# Editing a minibinder against a ferritin-like protein

The target is a ferritin-like domain-containing protein from a Geodermatophilaceae bacterium.

Target sequence: MRGCSDERRRIASGAPEPSIAGDAWRGGRAGPVVSEAEIEGLQAALRAEHSAIWGYGIVGSSISPETRSVVRDIDAAHRARRDELADLIRLRGSDPDPAEANYELPFPVGDPAGALQLAALLEAGVAQGYAFAVSQATTQRAKGFALAALTDAALRQTSWRQLSGVAPVTPEFPGL

Starting binder sequence: MTIEEFLEELTEVAEALFEQMLEILAKNDMSPEEKEEMTKRFWDDMRDYFFDAVLEFIEEQEKKRKQ

Modelled complex:
Amino acid sequence: MRGCSDERRRIASGAPEPSIAGDAWRGGRAGPVVSEAEIEGLQAALRAEHSAIWGYGIVGSSISPETRSVVRDIDAAHRARRDELADLIRLRGSDPDPAEANYELPFPVGDPAGALQLAALLEAGVAQGYAFAVSQATTQRAKGFALAALTDAALRQTSWRQLSGVAPVTPEFPGL
Amino acid sequence: MTIEEFLEELTEVAEALFEQMLEILAKNDMSPEEKEEMTKRFWDDMRDYFFDAVLEFIEEQEKKRKQ
């Protein structure tokens, strides 16, 4: 053990004690130590991804034909994130939470306008799940992963909201 | 400010900038390929901006907790 945190604690206290750490917190909570809080953050993000994957099935069935390829690509991105989360959780010694058997729509979805609204809502929920994961992360790997995923979800939310404000769908859909 | 409010603010900024870009595209009579390329570049730049802005926000929140 190198005792880097020990050294910082000793410096802060003025003591020349060479090793040991176990300080309360230093920006270094992103060190190699995994906590139950980090796992809970990853599980929350995973549950958000499960919900989004379910919801994108409904988005895909109701979206305009010209937007289906974008929906398919985003669905694949959520499935990739889900698999990465499951791997991260297993590496930390925990079992990934399974998807629910059923989910409830927050509003009826039966046309392209409703599909766009649902897609934006799903990405907002995913961004919130990853924001929680970032706040709970104690390792750089989990923090970096969750931050990148949060950014992607927030950007996709923006793209979906922009598309719903412009009635004609253009083939130049952004956000990938 | 909460992370939710911050993300909403970022979204509103990006929406406004995207509308400005659309006005530029309409004014210049660009080809479909040029519009697609400019749109891709816009969203790539916004992704970098979002990443940096979110990271700064999270780091600032962490500093406040330590004070």

All structures and binding effects described here are computed predictions, not experimental measurements.

## Charged contacts and the region around target Gln162

Variant 1: How do the binder edits p.Glu15Tyr and p.Glu62Arg compare with the starting design, the first incumbent?

Prediction: The pair is predicted to be severely damaging. In the incumbent, binder Glu15 on helix 1 forms a salt bridge with target Arg161 and touches target Gln162, while binder Glu62 on helix 2 pairs with target Lys143. The variant has no reliable modelled placement. Tyrosine is uncharged and arginine would face another positive charge, so lost charge pairing is a likely cause, though the edits cannot be judged separately.

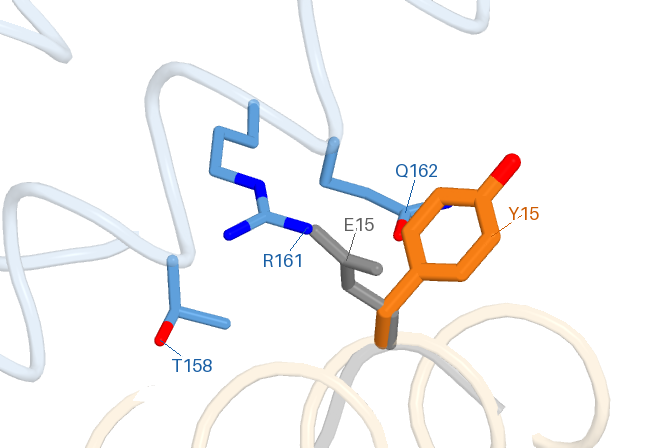
Binder p.Glu15Tyr is overlaid on the earlier pose near target Thr158, Arg161 and Gln162, with the old side chain gray, the new one orange and target residues blue. Dashes in these pictures mark polar contacts in a single prediction; the text goes by what most predictions agree on, which may be fewer bonds.

Variant 2: What happens with p.Glu15Lys and p.Arg47Phe?

Prediction: Predicted binding is greatly reduced. Binder Arg47 on helix 2 normally forms a salt bridge with target Asp152 and lies against target Leu155. Phenylalanine might suit the leucine but cannot pair with the aspartate, and lysine at binder position 15 offers target Arg161 a like charge. No dependable pose emerges, and the starting design stays.

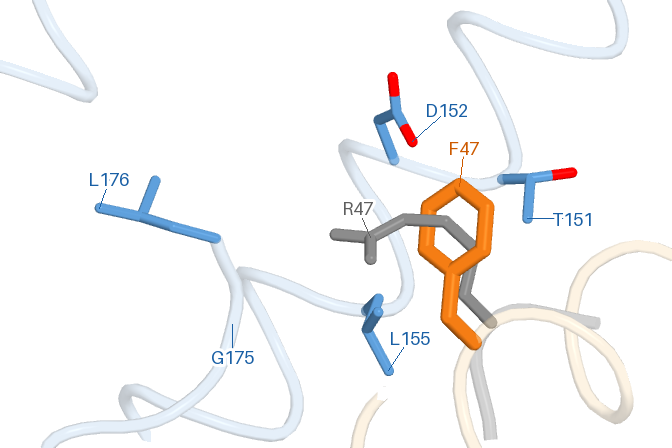
Binder p.Arg47Phe is laid onto the earlier pose beside target Thr151, Asp152 and Leu155.

Variant 3: What is the effect of p.Glu12Gln, p.Phe18Leu and p.Gln67Ile together?

Prediction: The combination is predicted to be advantageous and becomes the incumbent. On helix 1, binder Leu18 rests against target Gln162 as phenylalanine did, and position 12 only grazes target Arg161 before and after. Binder position 67, at the chain's end, has no lasting contact in either form.

Elsewhere, binder Ala14 now meets target Thr158, binder Leu22 meets target Gln162, and binder Arg47 meets target Thr151. Hydrogen bonds from binder Glu4 to target Gln128 and from binder Thr11 to target Thr158 disappear, as does the contact of binder Glu15 with target Gln162. The smaller leucine may let helix 1 settle closer, but no edit is tested alone.

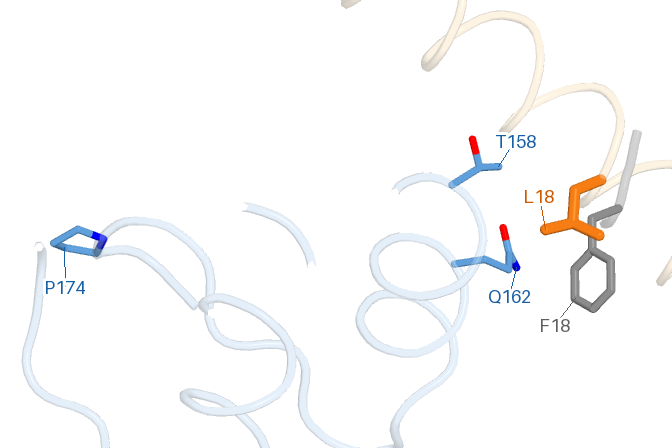
Binder p.Phe18Leu is shown with target Thr158, Gln162 and Pro174.

## Helix 2 along target Leu147 and Leu155

Variant 4: How does the new incumbent respond to p.Ala16Gly and p.Trp43Phe?

Prediction: The modelled interaction gets much weaker. Binder Trp43 lies against target Leu155, and phenylalanine offers less surface to cover it. Binder Ala16 makes no persistent target contact, but glycine tends to destabilize helices and could loosen helix 1. Either change might explain why the variant cannot be placed with confidence.

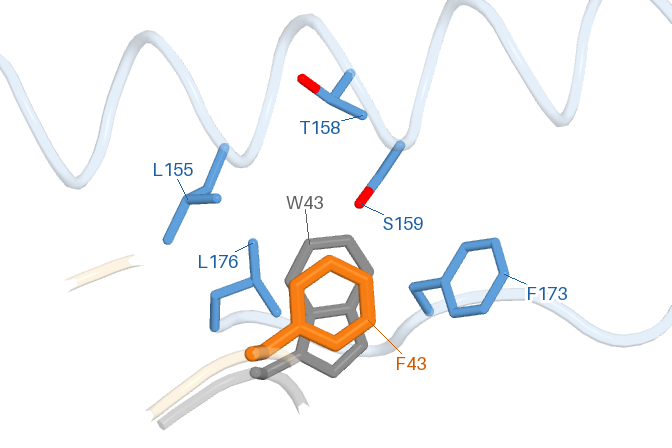
Binder p.Trp43Phe is shown with target Leu155, Thr158, Ser159 and Phe173.

Variant 5: What follows from p.Arg47Asp and p.Phe51His, a turn apart on helix 2?

Prediction: These edits are predicted to be very harmful. Binder Arg47 lies along target Thr151 and Leu155 and pairs with target Asp152, whereas aspartate is short and would repel that partner. Binder Phe51 covers target Leu147, a nonpolar surface probably less suited to polar histidine. No credible pose remains to show which change matters more.

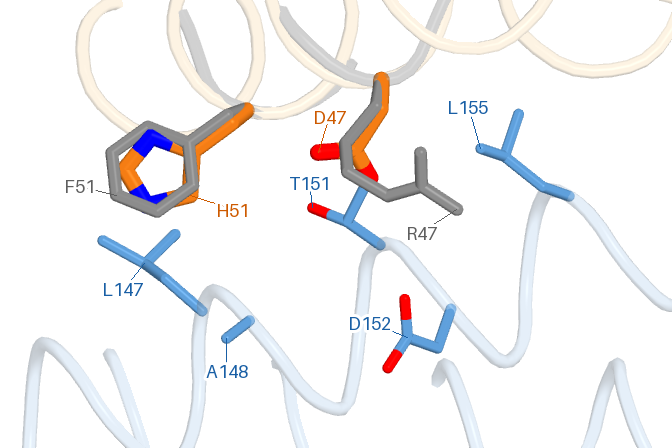
Binder p.Arg47Asp and p.Phe51His are overlaid on the earlier pose near target Leu147, Thr151, Asp152 and Leu155.

Variant 6: Where do p.Leu22Lys and p.Phe51Leu leave the design?

Prediction: They are predicted to impair binding. Binder Leu22 sits against target Gln162, which the lysine only brushes. Binder Leu51 still reaches target Leu147, though with a smaller side chain than phenylalanine. Thinner packing at either site could account for the decline, and the incumbent is kept.

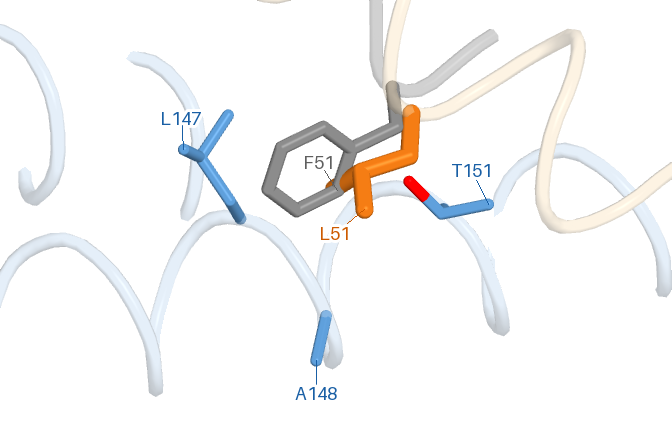
Binder p.Phe51Leu is shown beside target Leu147, Ala148 and Thr151.

## Helix 1 from target Ala127 to Gln162

Variant 7: How do p.Leu7Ile and p.Glu15Arg fare?

Prediction: Predicted binding is reduced. The binder shifts, and its position 7 trades target Ala127 for Ala154 and Gln157. Binder Arg15 touches target Gln162, giving up the glutamate's contact with target Thr158 and its salt bridge to target Arg161.

Binder Thr11 regains its hydrogen bond to target Thr158, binder Phe50 reaches that same residue, and binder Phe51 meets target Thr151. However, the contacts that binder Ala14, Leu22 and Arg47 gained in variant 3 are lost. The new arrangement apparently fails to make up for these and the missing charge pair.

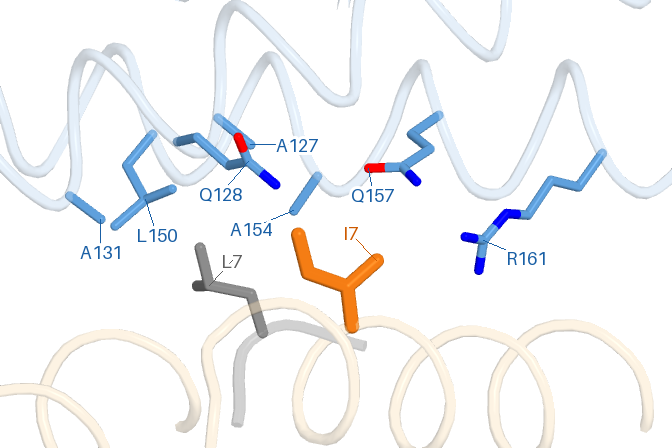
Binder p.Leu7Ile is shown with target Ala127, Leu150, Ala154 and Gln157.

Variant 8: What do p.Glu4Gln and p.Met46Phe do?

Prediction: They are predicted to be highly damaging, and the model finds no convincing placement. In the incumbent, binder Glu4 touches target Gln128, and binder Met46 on helix 2 touches target Leu155. Glutamine keeps nearly the shape of glutamate, whereas a rigid ring may not fit where flexible methionine does. Crowding at position 46 is plausible but unproven.

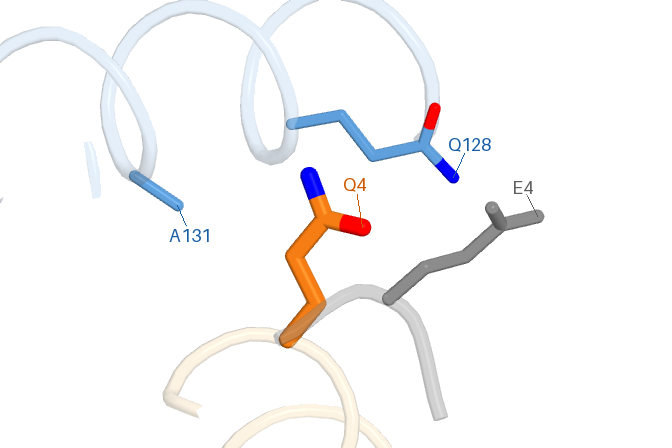
Binder p.Glu4Gln is shown near target Gln128 and Ala131.

Variant 9: What results when p.Glu15Met accompanies p.Phe51Leu?

Prediction: The modelled interaction becomes far weaker. Binder Met15 still lies against target Arg161, but without the salt bridge or the contact with target Thr158. In a shifted pose, binder Leu51 leaves target Leu147 and merely skims target Thr151, which binder Arg47 no longer contacts. Variant 6 shares p.Phe51Leu and declines less, which suggests that position 15 needs its negative charge, although that variant carries another edit of its own.

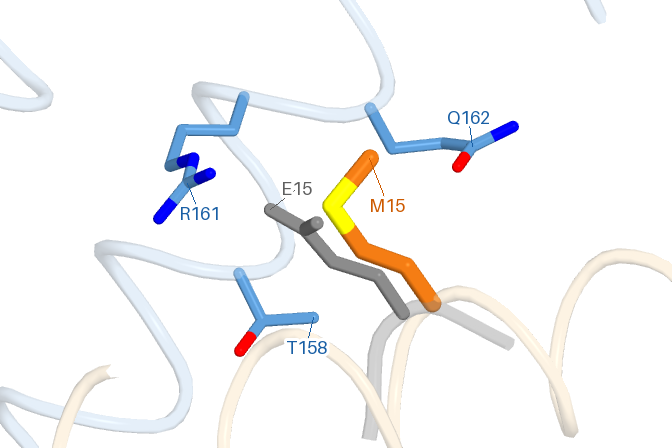
Binder p.Glu15Met is shown with target Thr158, Arg161 and Gln162.

Variant 10: How does the binder fare with p.Leu7Gly and p.Leu22Trp?

Prediction: This pair is predicted to impair binding severely. Glycine removes the side chain with which binder Leu7 touches target Ala127, and may weaken the helix. Tryptophan puts a much larger group where binder Leu22 meets target Gln162. A gap at one end and crowding at the other are possible, but there is no trustworthy pose to inspect.

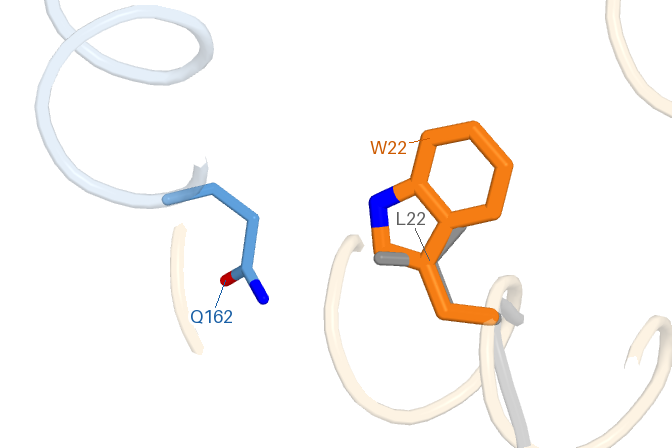
Binder p.Leu22Trp is laid onto the earlier pose next to target Gln162.

Variant 11: What is the outcome of p.Ala14Phe with p.Leu18Ile?

Prediction: Predicted binding is sharply reduced, with no well-defined pose. Binder Ala14 sits against target Thr158, and so close an approach probably leaves little room for a ring. Isoleucine branches nearer the backbone than leucine, which could also disturb the fit of binder position 18 against target Gln162.

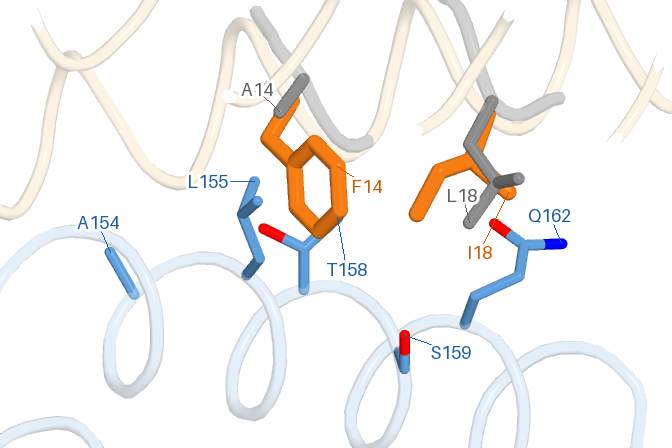
Binder p.Leu18Ile and p.Ala14Phe are overlaid on the earlier pose near target Ala154, Leu155, Thr158 and Gln162.

Variant 12: What comes of p.Leu7Lys and p.Leu22Tyr?

Prediction: The edits are predicted to be strongly harmful, leaving the placement uncertain. Lysine brings a charge to the nonpolar contact between binder Leu7 and target Ala127, and tyrosine adds bulk where binder Leu22 meets target Gln162. Every replacement tried at these positions appears in a poorer variant, suggesting that leucine suits both, though none is isolated.

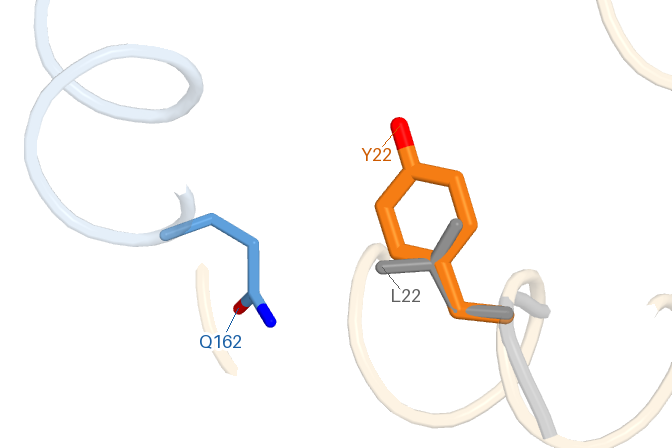
Binder p.Leu22Tyr is placed on the earlier pose beside target Gln162.

## Packing around target Ala131, Leu150 and Ala154

Variant 13: How do p.Glu4Leu and p.Thr11Ile, both on helix 1, compare with the incumbent?

Prediction: Predicted binding is greatly improved, and this variant takes over as incumbent. Binder Leu4 keeps the contact with target Gln128 and adds target Ala131. Binder Thr11 touched target Arg161, whereas Ile11 nestles against target Ala154, Gln157 and Thr158. The pose shifts, and binder Arg47 loses target Thr151.

Isoleucine keeps threonine's branching but replaces its hydroxyl with a nonpolar group, suiting the alanine and the carbon portions of its polar neighbours. Better burial of nonpolar surface is a reasonable explanation, with the credit belonging to the pair.

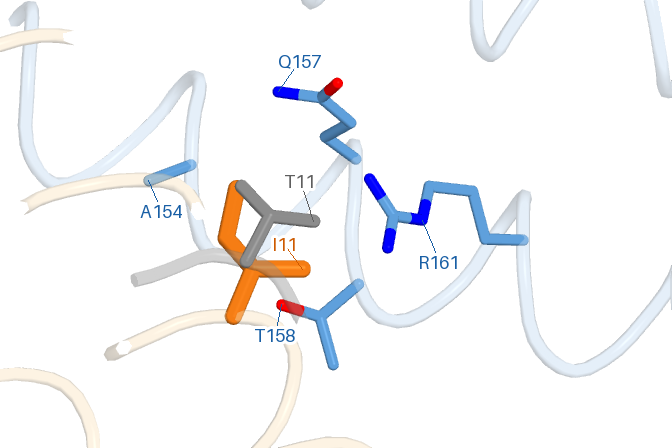
Binder p.Thr11Ile is shown with target Ala154, Gln157, Thr158 and Arg161.

Variant 14: What changes with p.Glu9Gln and p.Val54Ile?

Prediction: The edits are predicted to be helpful, and both pass into the new incumbent. On helix 2, binder Val54 touched target Leu147, while the longer Ile54 also reaches target Leu150. Binder position 9 makes no sustained contact as either residue. The pose moves, and binder Leu4 loses target Ala131. Fuller packing against the target leucines may explain the gain, though an indirect effect of Gln9 cannot be excluded.

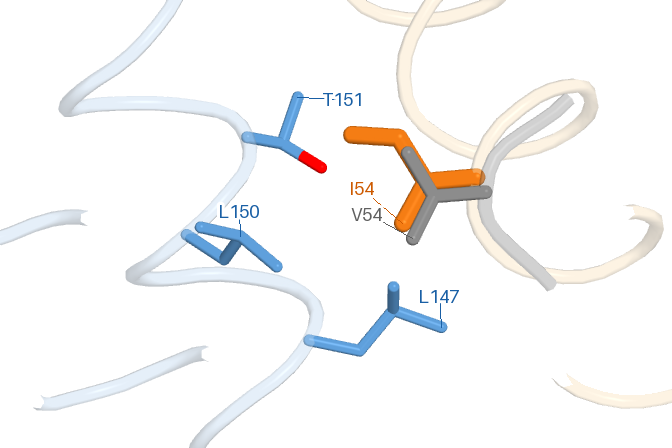
Binder p.Val54Ile is shown beside target Leu147, Leu150 and Thr151.

Variant 15: What is the effect of p.Ile3Leu and p.Asp45Lys?

Prediction: The pair is predicted to be tolerated, with essentially no change, so the incumbent stays. Binder Leu3 touches target Ala131 just as isoleucine does, and binder position 45 has no regular target contact with either charge. Binder Leu4 regains target Ala131, while binder Leu7 exchanges target Leu150 for Ala154. These small rearrangements seem to balance out.

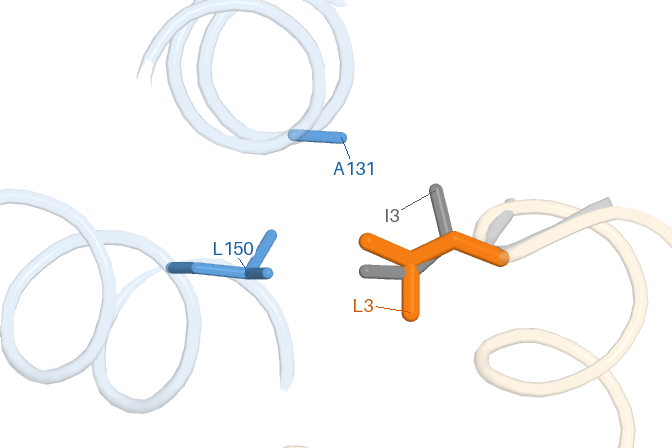
Binder p.Ile3Leu is shown near target Ala131 and Leu150, with the old binder laid onto the new pose.

## The interface as a whole

Variant 14 is the best design overall, with a confidently modelled interface and predicted binding far better than at the start. It carries p.Glu4Leu, p.Glu9Gln, p.Thr11Ile, p.Glu12Gln, p.Phe18Leu, p.Val54Ile and p.Gln67Ile.

Final binder sequence: MTILEFLEQLIQVAEALLEQMLEILAKNDMSPEEKEEMTKRFWDDMRDYFFDAILEFIEEQEKKRKI

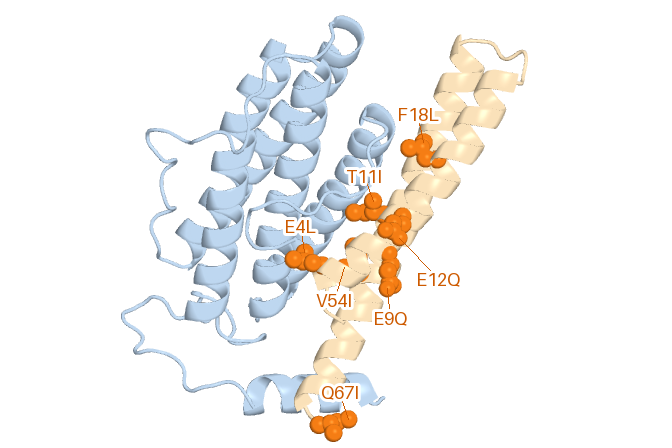
The whole final complex shows the target in pale blue and the binder in pale orange, with side chains that differ from the start as orange spheres.

The predictions favor a largely nonpolar face on both binder helices. On helix 1, this means isoleucine or leucine at position 3 against target Ala131, Leu4 against target Gln128, and Leu7 against target Leu150. Binder Ile11 covers target Ala154, Gln157 and Thr158, small Ala14 approaches target Thr158, and Leu18 and Leu22 meet target Gln162. On helix 2, binder Trp43, Met46 and Phe50 gather around target Leu155, while binder Phe51, Ile54 and Leu55 cover target Leu147, and binder Ile58 meets target Val134.

They also favor complementary charges: binder Glu8 and Glu15 for target Arg161, binder Arg47 for target Asp152, and binder Glu62 for target Lys143.

Because the edits come in combinations, the warnings are inferences. The predictions disfavor breaking those charge pairs, placing aromatic rings at binder positions 14, 22 or 46, shrinking binder Trp43 or Phe51, and putting glycine in helix 1 or lysine at positions 7 or 22. They favor modest aliphatic changes that extend nonpolar contact while leaving the salt bridges intact.